# Antibody swaps at the interface with OIG-1

The target was the immunoglobulin domain-containing protein OIG-1 of Caenorhabditis elegans.

Target sequence: KSSHIEDLDFTDHTNGSPKISRSSYFKQDFRLGYKLKLFCESSGNPRPQIVWYHRGVEVNPDHNRTIRFSIHGDTVSSHLEVDPTSIGDKGEYECVATNLKGSRVKKFLTDYQY

Starting antibody Fv, with VH and VL each numbered sequentially: VH: QVQLQESGPGLVKPSQTLSLTCSFSGFSSNSGTARWGWIRQPSGKGLEWLAYIFFGGSIEYNPSLKSRLTISKDTSKNQVSLKITSVTAADTAVYFCAREIYPHKSYWGQGTLVTVSS VL: DIQMTQSTSSLSASVGDRVTITCRASQRIYSYVAWYQQKPGKAVKLLIYYATNLQSGVPSRFSGSGSGTDYTLTISSLQQEDFATYFCQQYWSDLYTFGQGTKLEIK

Predicted starting complex, target first:
Amino acid sequence: KSSHIEDLDFTDHTNGSPKISRSSYFKQDFRLGYKLKLFCESSGNPRPQIVWYHRGVEVNPDHNRTIRFSIHGDTVSSHLEVDPTSIGDKGEYECVATNLKGSRVKKFLTDYQY
Amino acid sequence: QVQLQESGPGLVKPSQTLSLTCSFSGFSSNSGTARWGWIRQPSGKGLEWLAYIFFGGSIEYNPSLKSRLTISKDTSKNQVSLKITSVTAADTAVYFCAREIYPHKSYWGQGTLVTVSS
Amino acid sequence: DIQMTQSTSSLSASVGDRVTITCRASQRIYSYVAWYQQKPGKAVKLLIYYATNLQSGVPSRFSGSGSGTDYTLTISSLQQEDFATYFCQQYWSDLYTFGQGTKLEIK
């Protein structure tokens, strides 16, 4: 079983299953009206795909939400940027990295100041 | 349509081993993104997670019960099985199997009652 | 472990009633709550995830709310097919735990 709340392992634990190699810290507060930036990087074979969720709903790019991807070999990196932020942007975000061998989940807690 | 069906013995005597089987059908992908598990509900009590097994064979057991549990799968038969050794009356419950795909796909069977009695 | 408590074991209600069912967690779970419907002889059905998000195919009369440790499931206008047992589940940690269920009975 997983020993972490922040990093959940729903993989088959075989060679090449997704791993979160680097990410933003678990707690990510933001200043209301300023940027929130979240980063997540996963490796695996086949290379994982990353999907972002906010409060259980897949994040779609829009006028204040940008998702960027960078690919290097068996590794994919993704940045989610919310700019400017509003009250509704607080809460729980997830980076879900998936290939045919399963999913790895990195969670982030956010809240605003001011 | 994802469908799951539990099969069990109905009645088991104390100290014996309880064996359960779950048969799956209707899923469109046999990817490694899923895990299969067993959950039970003792009479008048809440649900208790027992064990999960992943497509690739990795296993998680509820720590409070792990010494008595064995989960296995047979992918050629689309089946997942659970054994519980040394049963007592406390193991009387409705037993459910489930298939889960994070974050929000969860499919359960109808449950099968197992009674532990002399 | 995170304990989930449904303090009410049964409720009686009539068709057309608004019904609320409550669930309390032993610690904060940040809206990682699912609600399930259980009917005898039927597969358990997921209704709500992340405290408020309606699962595909679930009627809009079902809704969820809550934060922190306190969460509710609401059925806005009870239908004949809604008489069932409802239970909550936390999935904030991967050691999932469930409430004991609330049976909704016809009055």

Every structure and binding effect described here was computed, and none was measured.

## CDR-H2 and the light-chain loops

The first mutant carried VH S58V, replacing a CDR-H2 serine that lay against target H13 and hydrogen-bonded to it. Owing to this swap, the complex was predicted to weaken, and the starting design remained the incumbent. The antibody shifted, bringing the valine against target T11 and K101, while VH F54 and Y102 both left target F10. Valine has no hydroxyl to keep the hydrogen bond, which may have mattered in this starting pose.

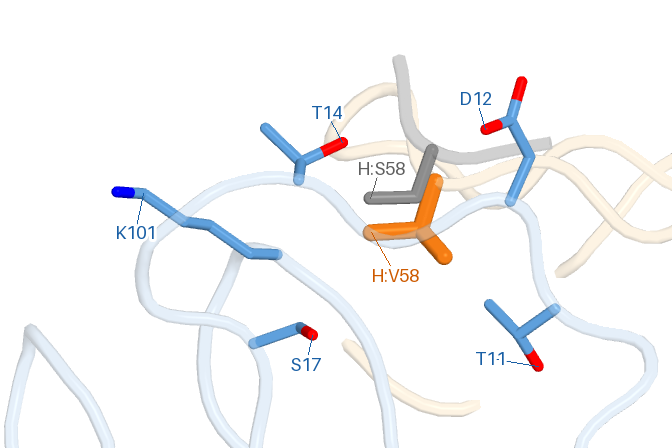
VH S58V near target T11, D12 and K101, with the old binder laid onto the new pose, the old side chain gray, the new one orange and target residues blue. The close-ups each come from a single predicted structure, whose polar contacts are dashed; the text counts only contacts that most of the models share.

VL N53Y changed a CDR-L2 asparagine that hydrogen-bonded to the backbone of target R55. Within the binder, this change decreased the predicted affinity. The tyrosine kept that bond and added contact with target G56 and V57, but the pose moved and VH S58 lost target H13. The local gain was probably outweighed by disturbance elsewhere.

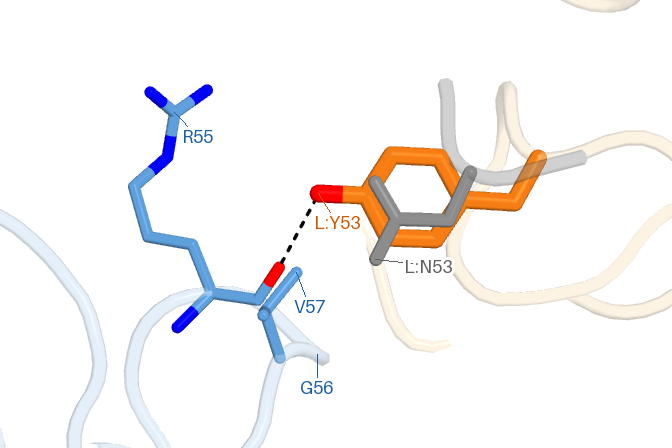
VL N53Y beside target R55, G56 and V57.

The next mutant combined VH S58V/I59T with VL S31K, in CDR-L1. Of the old residues, only VH S58 had a steady partner, target H13. Against the target, this variant was predicted to perform worse than the incumbent. In a shifted pose, VH V58 merely grazed target N15, S17 and K101, VH T59 found no lasting contact, and VL K31 only brushed target E92. Little seemed to replace the serine's hydrogen bond, though no single swap could be blamed.

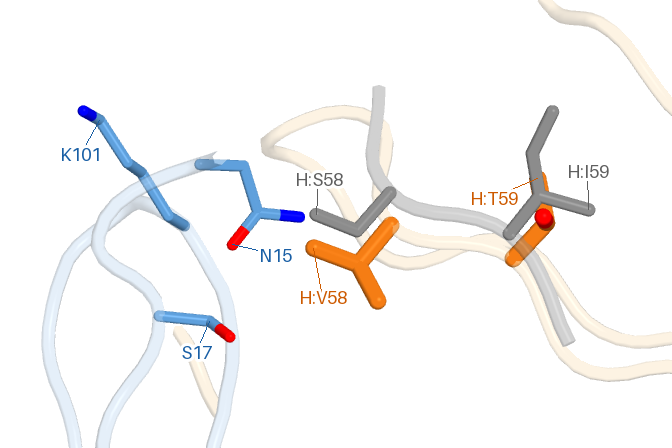
VH S58V/I59T near target N15, S17 and K101, with the old binder laid onto the new pose.

## CDR-H1, CDR-H2 and CDR-L2

VH T33L/S58V came together with VL Y50M. In CDR-H1, VH T33 had skimmed target F10, T98, N99, L100 and G102, while VH S58 held target H13. In CDR-L2, VL Y50 had rested on target R55 and G56 and hydrogen-bonded to target E92. For predicted binding, the combination was beneficial, and it became the incumbent.

VH L33 settled on target T98, VH V58 made only glancing contacts, and VL M50 lay along target R55 and E92. As the pose shifted, VH G32 gained a backbone hydrogen bond with target S103, VH Y102 reached target Y53, and VL Y30 met target F26. Leucine offers a longer nonpolar reach than threonine, and methionine can mold itself to the aliphatic stems of charged residues. Either could have helped, but this mutant could not apportion the credit.

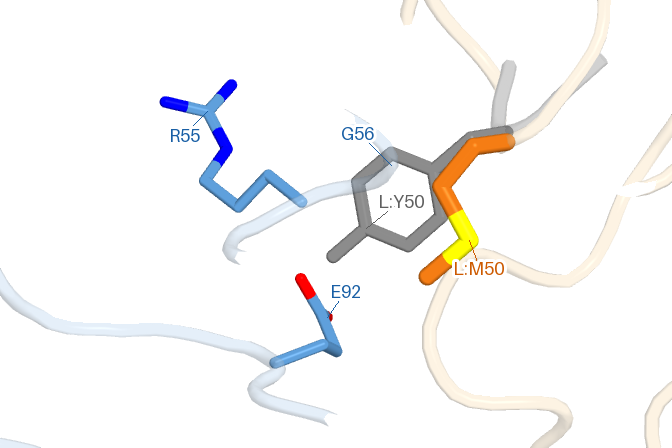
VL Y50M beside target R55, G56 and E92.

VH F54Y/F55Y, in CDR-H2, was then paired with VL M50Y. The phenylalanines had touched target G102 and L100, respectively, and the methionine target R55 and E92. The computed effect was about neutral for binding, so the incumbent stayed. VH Y54 moved to target K1, which VH E60 also engaged, and VH Y55 nearly let go of target L100. VL Y50 recovered its hydrogen bond to target E92, but VH G32 lost its bond with target S103. Gains and losses apparently cancelled.

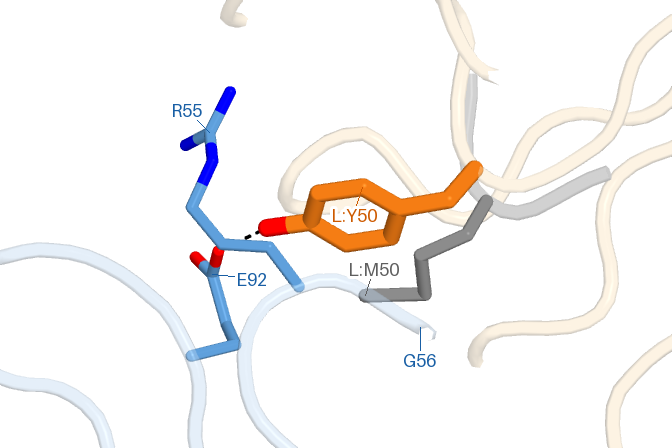
VL M50Y with target R55, G56 and E92.

VH L33I moved the branch point of the side chain resting on target T98. Basically, it pushed predicted binding neither up nor down, and leucine was kept. Isoleucine met the same threonine, suggesting that either aliphatic shape could cover this spot on the strand, despite some rearrangement elsewhere.

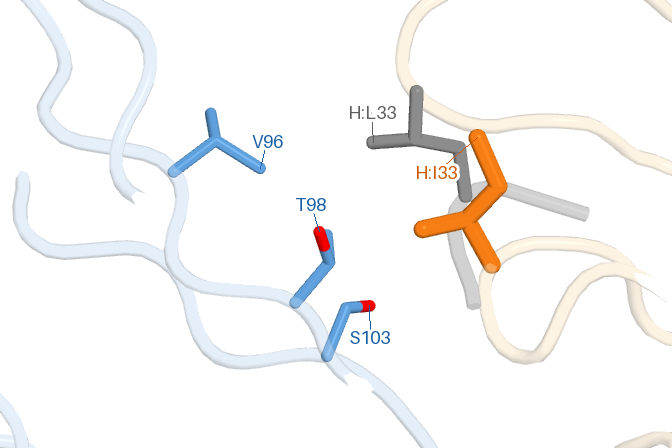
VH L33I near target V96, T98 and S103.

Another mutant joined VH F54Y/V58T to VL M50Y. VH F54 had leaned on target G102, VH V58 had grazed target N15, S17 and K101, and VL M50 had lain along target R55 and E92. Owing to these swaps, the modelled complex weakened greatly.

Yet each new hydroxyl-bearing residue formed a hydrogen bond: VH Y54 to target D9, VH T58 to the backbone of target K101, and VL Y50 to target E92. Target D9 also gained a salt bridge with VH R35, but sat close to the like-charged VH E60, and the incumbent's gains at target S103, Y53 and F26 disappeared. Polar groups must shed water to pair up, so the new bonds may have repaid little of that loss.

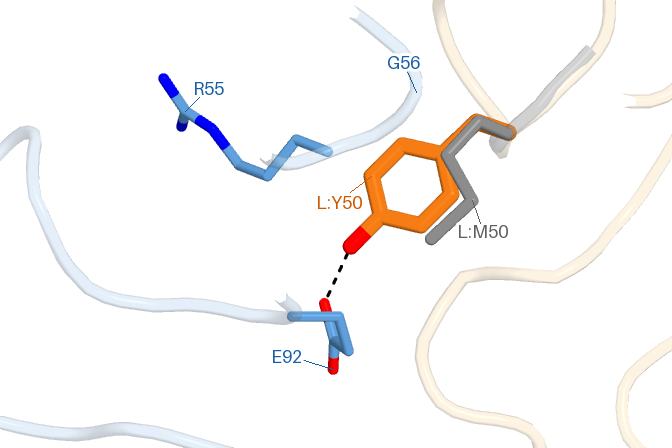
VL M50Y next to target R55, G56 and E92.

VL M50Y was next made alone, removing only the methionine that contacted target R55 and E92. This change decreased the binder's expected affinity. Tyrosine covered target R55 and G56 and hydrogen-bonded to target E92, but nearby VL N53 lost its bond to the target R55 backbone, and VH P103 left target Y53. This isolated a benefit of methionine, perhaps because a flexible chain let its neighbors seat better than a rigid ring did.

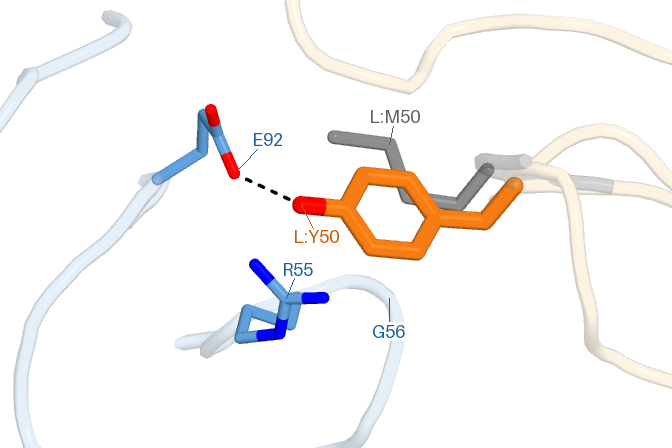
The single swap VL M50Y beside target R55, G56 and E92.

## Across the heavy-chain loops

VH L33W/F54L/Y102S altered every heavy-chain CDR. VH L33 had touched target T98, and VH F54 target G102. In CDR-H3, VH Y102 had lain against target Y53, V96 and V105 while hydrogen-bonding to target E94. Against the target, this variant performed far worse than the incumbent in the predictions. No reliable pose emerged, so its contacts could not be read. Crowding by tryptophan and loss of the CDR-H3 ring were both plausible causes.

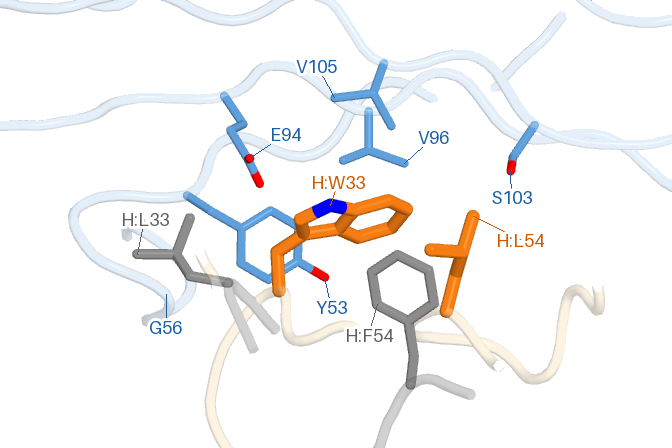
VH L33W/F54L, with the old binder laid onto the new pose and target Y53, E94, V96 and V105 among the residues drawn.

VH I59T changed a CDR-H2 residue with no persistent target contact. For predicted binding, it was slightly beneficial, and it was carried forward. The threonine had no steady partner either, so the contacts did not explain this small gain.

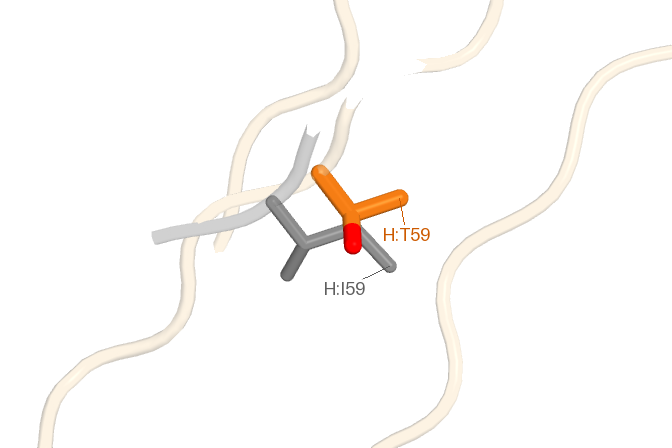
VH I59T, with no target residue close enough to be drawn.

VH G32H added a side chain to the CDR-H1 glycine whose backbone hydrogen-bonded to target S103. The modelled effect was unfavorable for binding. Histidine leaned on target N99 and L100, but the backbone bond was gone. Glycine's small size probably allowed the close approach that the bond required.

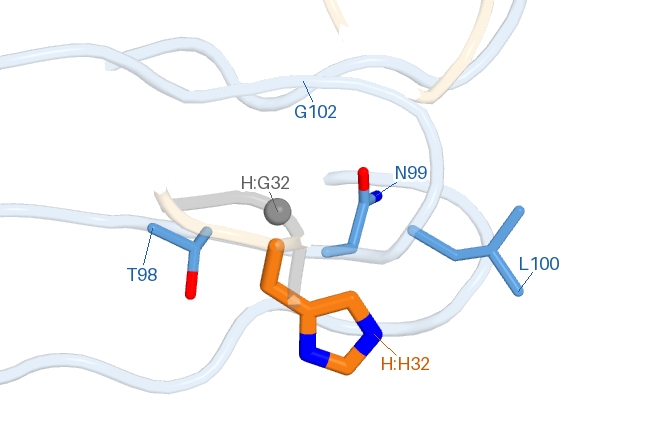
VH G32H near target T98, N99, L100 and G102.

## CDR-H3 and CDR-L3

VH Y102H replaced a tyrosine that, in the current incumbent, hydrogen-bonded to target E94 and lay against target E94, V96 and V105. Basically, the swap pushed predicted binding upward, giving a new incumbent. Histidine kept the hydrogen bond and nestled against target Y53 and V96, although VL Y49 lost target G56. A smaller polar ring seemed to suit this patch of strands, where an acid adjoined aromatic and aliphatic side chains.

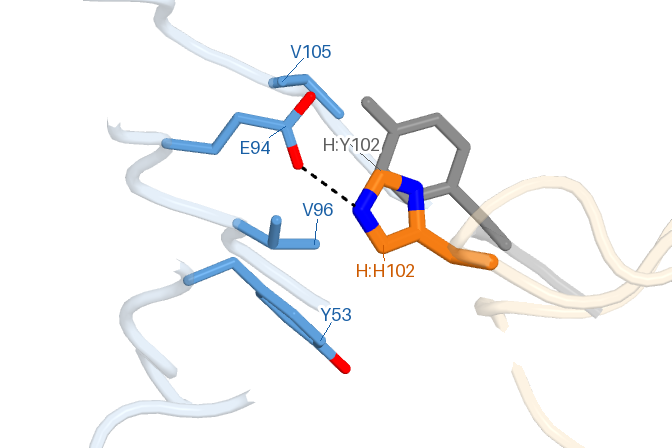
VH Y102H among target Y53, E94, V96 and V105.

VL W92Q removed a CDR-L3 tryptophan that rested on target F26 and K107 and bonded to that lysine through its own backbone. Owing to this swap, the complex was predicted to weaken sharply. The antibody could no longer be placed with confidence. The broad indole had likely served as an anchor, covering a phenyl ring and a lysine stem in a way that glutamine could not.

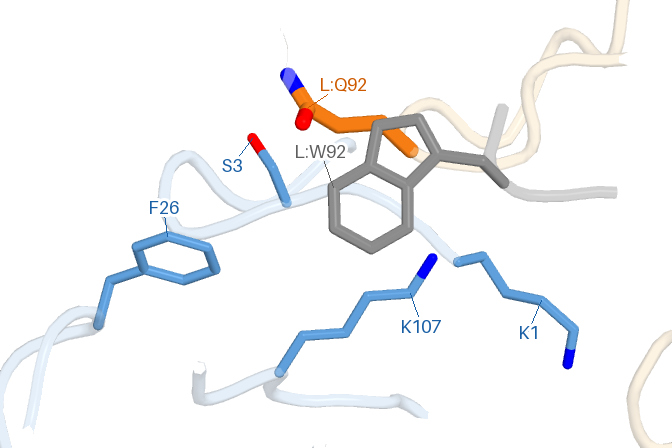
VL W92Q with target K1, S3, F26 and K107.

## CDR-H2 and CDR-L2

VH V58S restored the original serine where valine had lightly touched target S17 and K101. Against the target, this variant was computed to perform worse than the incumbent. Serine only brushed target N15 and did not recover its bond to target H13, while VH F54 lost target G102 and VL M50 lost target R55. Since the opposite swap had hurt the starting design, the preference here probably depended on the pose, with serine useful when target H13 was within reach.

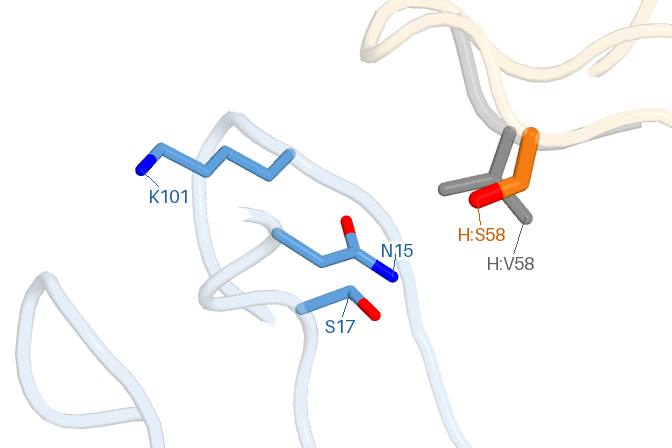
VH V58S near target N15, S17 and K101.

VL M50Y was made again, now replacing a methionine that spanned target R55, G56 and E92. For predicted binding, the swap was detrimental. Tyrosine kept those partners and added its hydrogen bond to target E92, but the pose shifted and VH R35 came close to the like-charged target K1. Once more, the ring's cost appeared to lie in how the rest of the antibody sat.

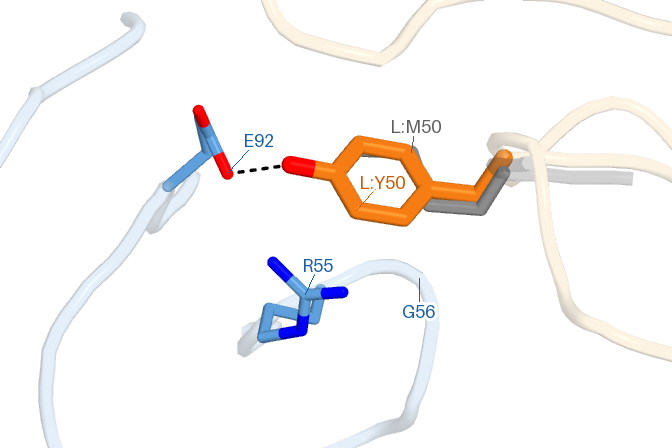
VL M50Y alongside target R55, G56 and E92.

## The whole interface

The best design carried VH T33L/S58V/I59T/Y102H and VL Y50M. It was predicted to bind far better than the starting antibody, and its interface was modelled with confidence.

Final sequence: VH: QVQLQESGPGLVKPSQTLSLTCSFSGFSSNSGLARWGWIRQPSGKGLEWLAYIFFGGVTEYNPSLKSRLTISKDTSKNQVSLKITSVTAADTAVYFCAREIHPHKSYWGQGTLVTVSS VL: DIQMTQSTSSLSASVGDRVTITCRASQRIYSYVAWYQQKPGKAVKLLIYMATNLQSGVPSRFSGSGSGTDYTLTISSLQQEDFATYFCQQYWSDLYTFGQGTKLEIK

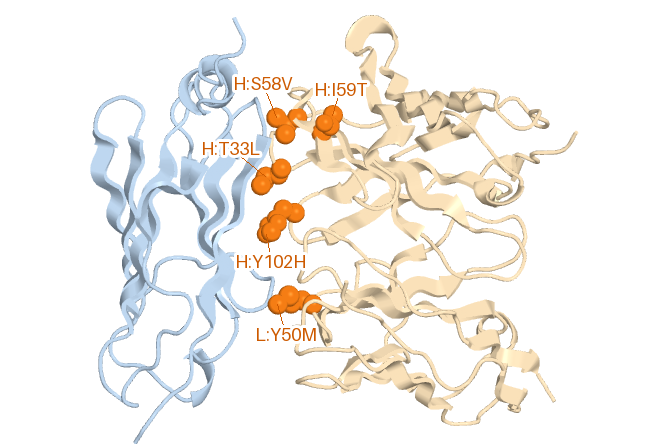
The whole final complex, with the target pale blue, the binder pale orange and the side chains that differ from the start as orange spheres.

In VL, the predictions favored tryptophan at 92 against target F26 and K107, and flexible methionine at 50 across target R55, G56 and E92. They preferred asparagine to tyrosine at VL 53 for bonding to the target R55 backbone. VL Y30 covered target F26 and L109, and VL Y32 hydrogen-bonded to target E94, though neither was varied.

In VH, they favored histidine at 102, bonded to target E94 and seated against target Y53 and V96, with the unvaried VH P103 alongside. They also favored glycine at VH 32 beside target S103, and leucine or isoleucine at VH 33 over target T98. Valine was preferred at VH 58 only in the later background, and threonine at VH 59 only slightly.

The predictions argued against trading the VL 92 indole for a smaller polar group, enlarging VH 32, or restoring tyrosine at VL 50. On this target, an added hydrogen bond or contact was often a poor bargain when it unseated contacts elsewhere.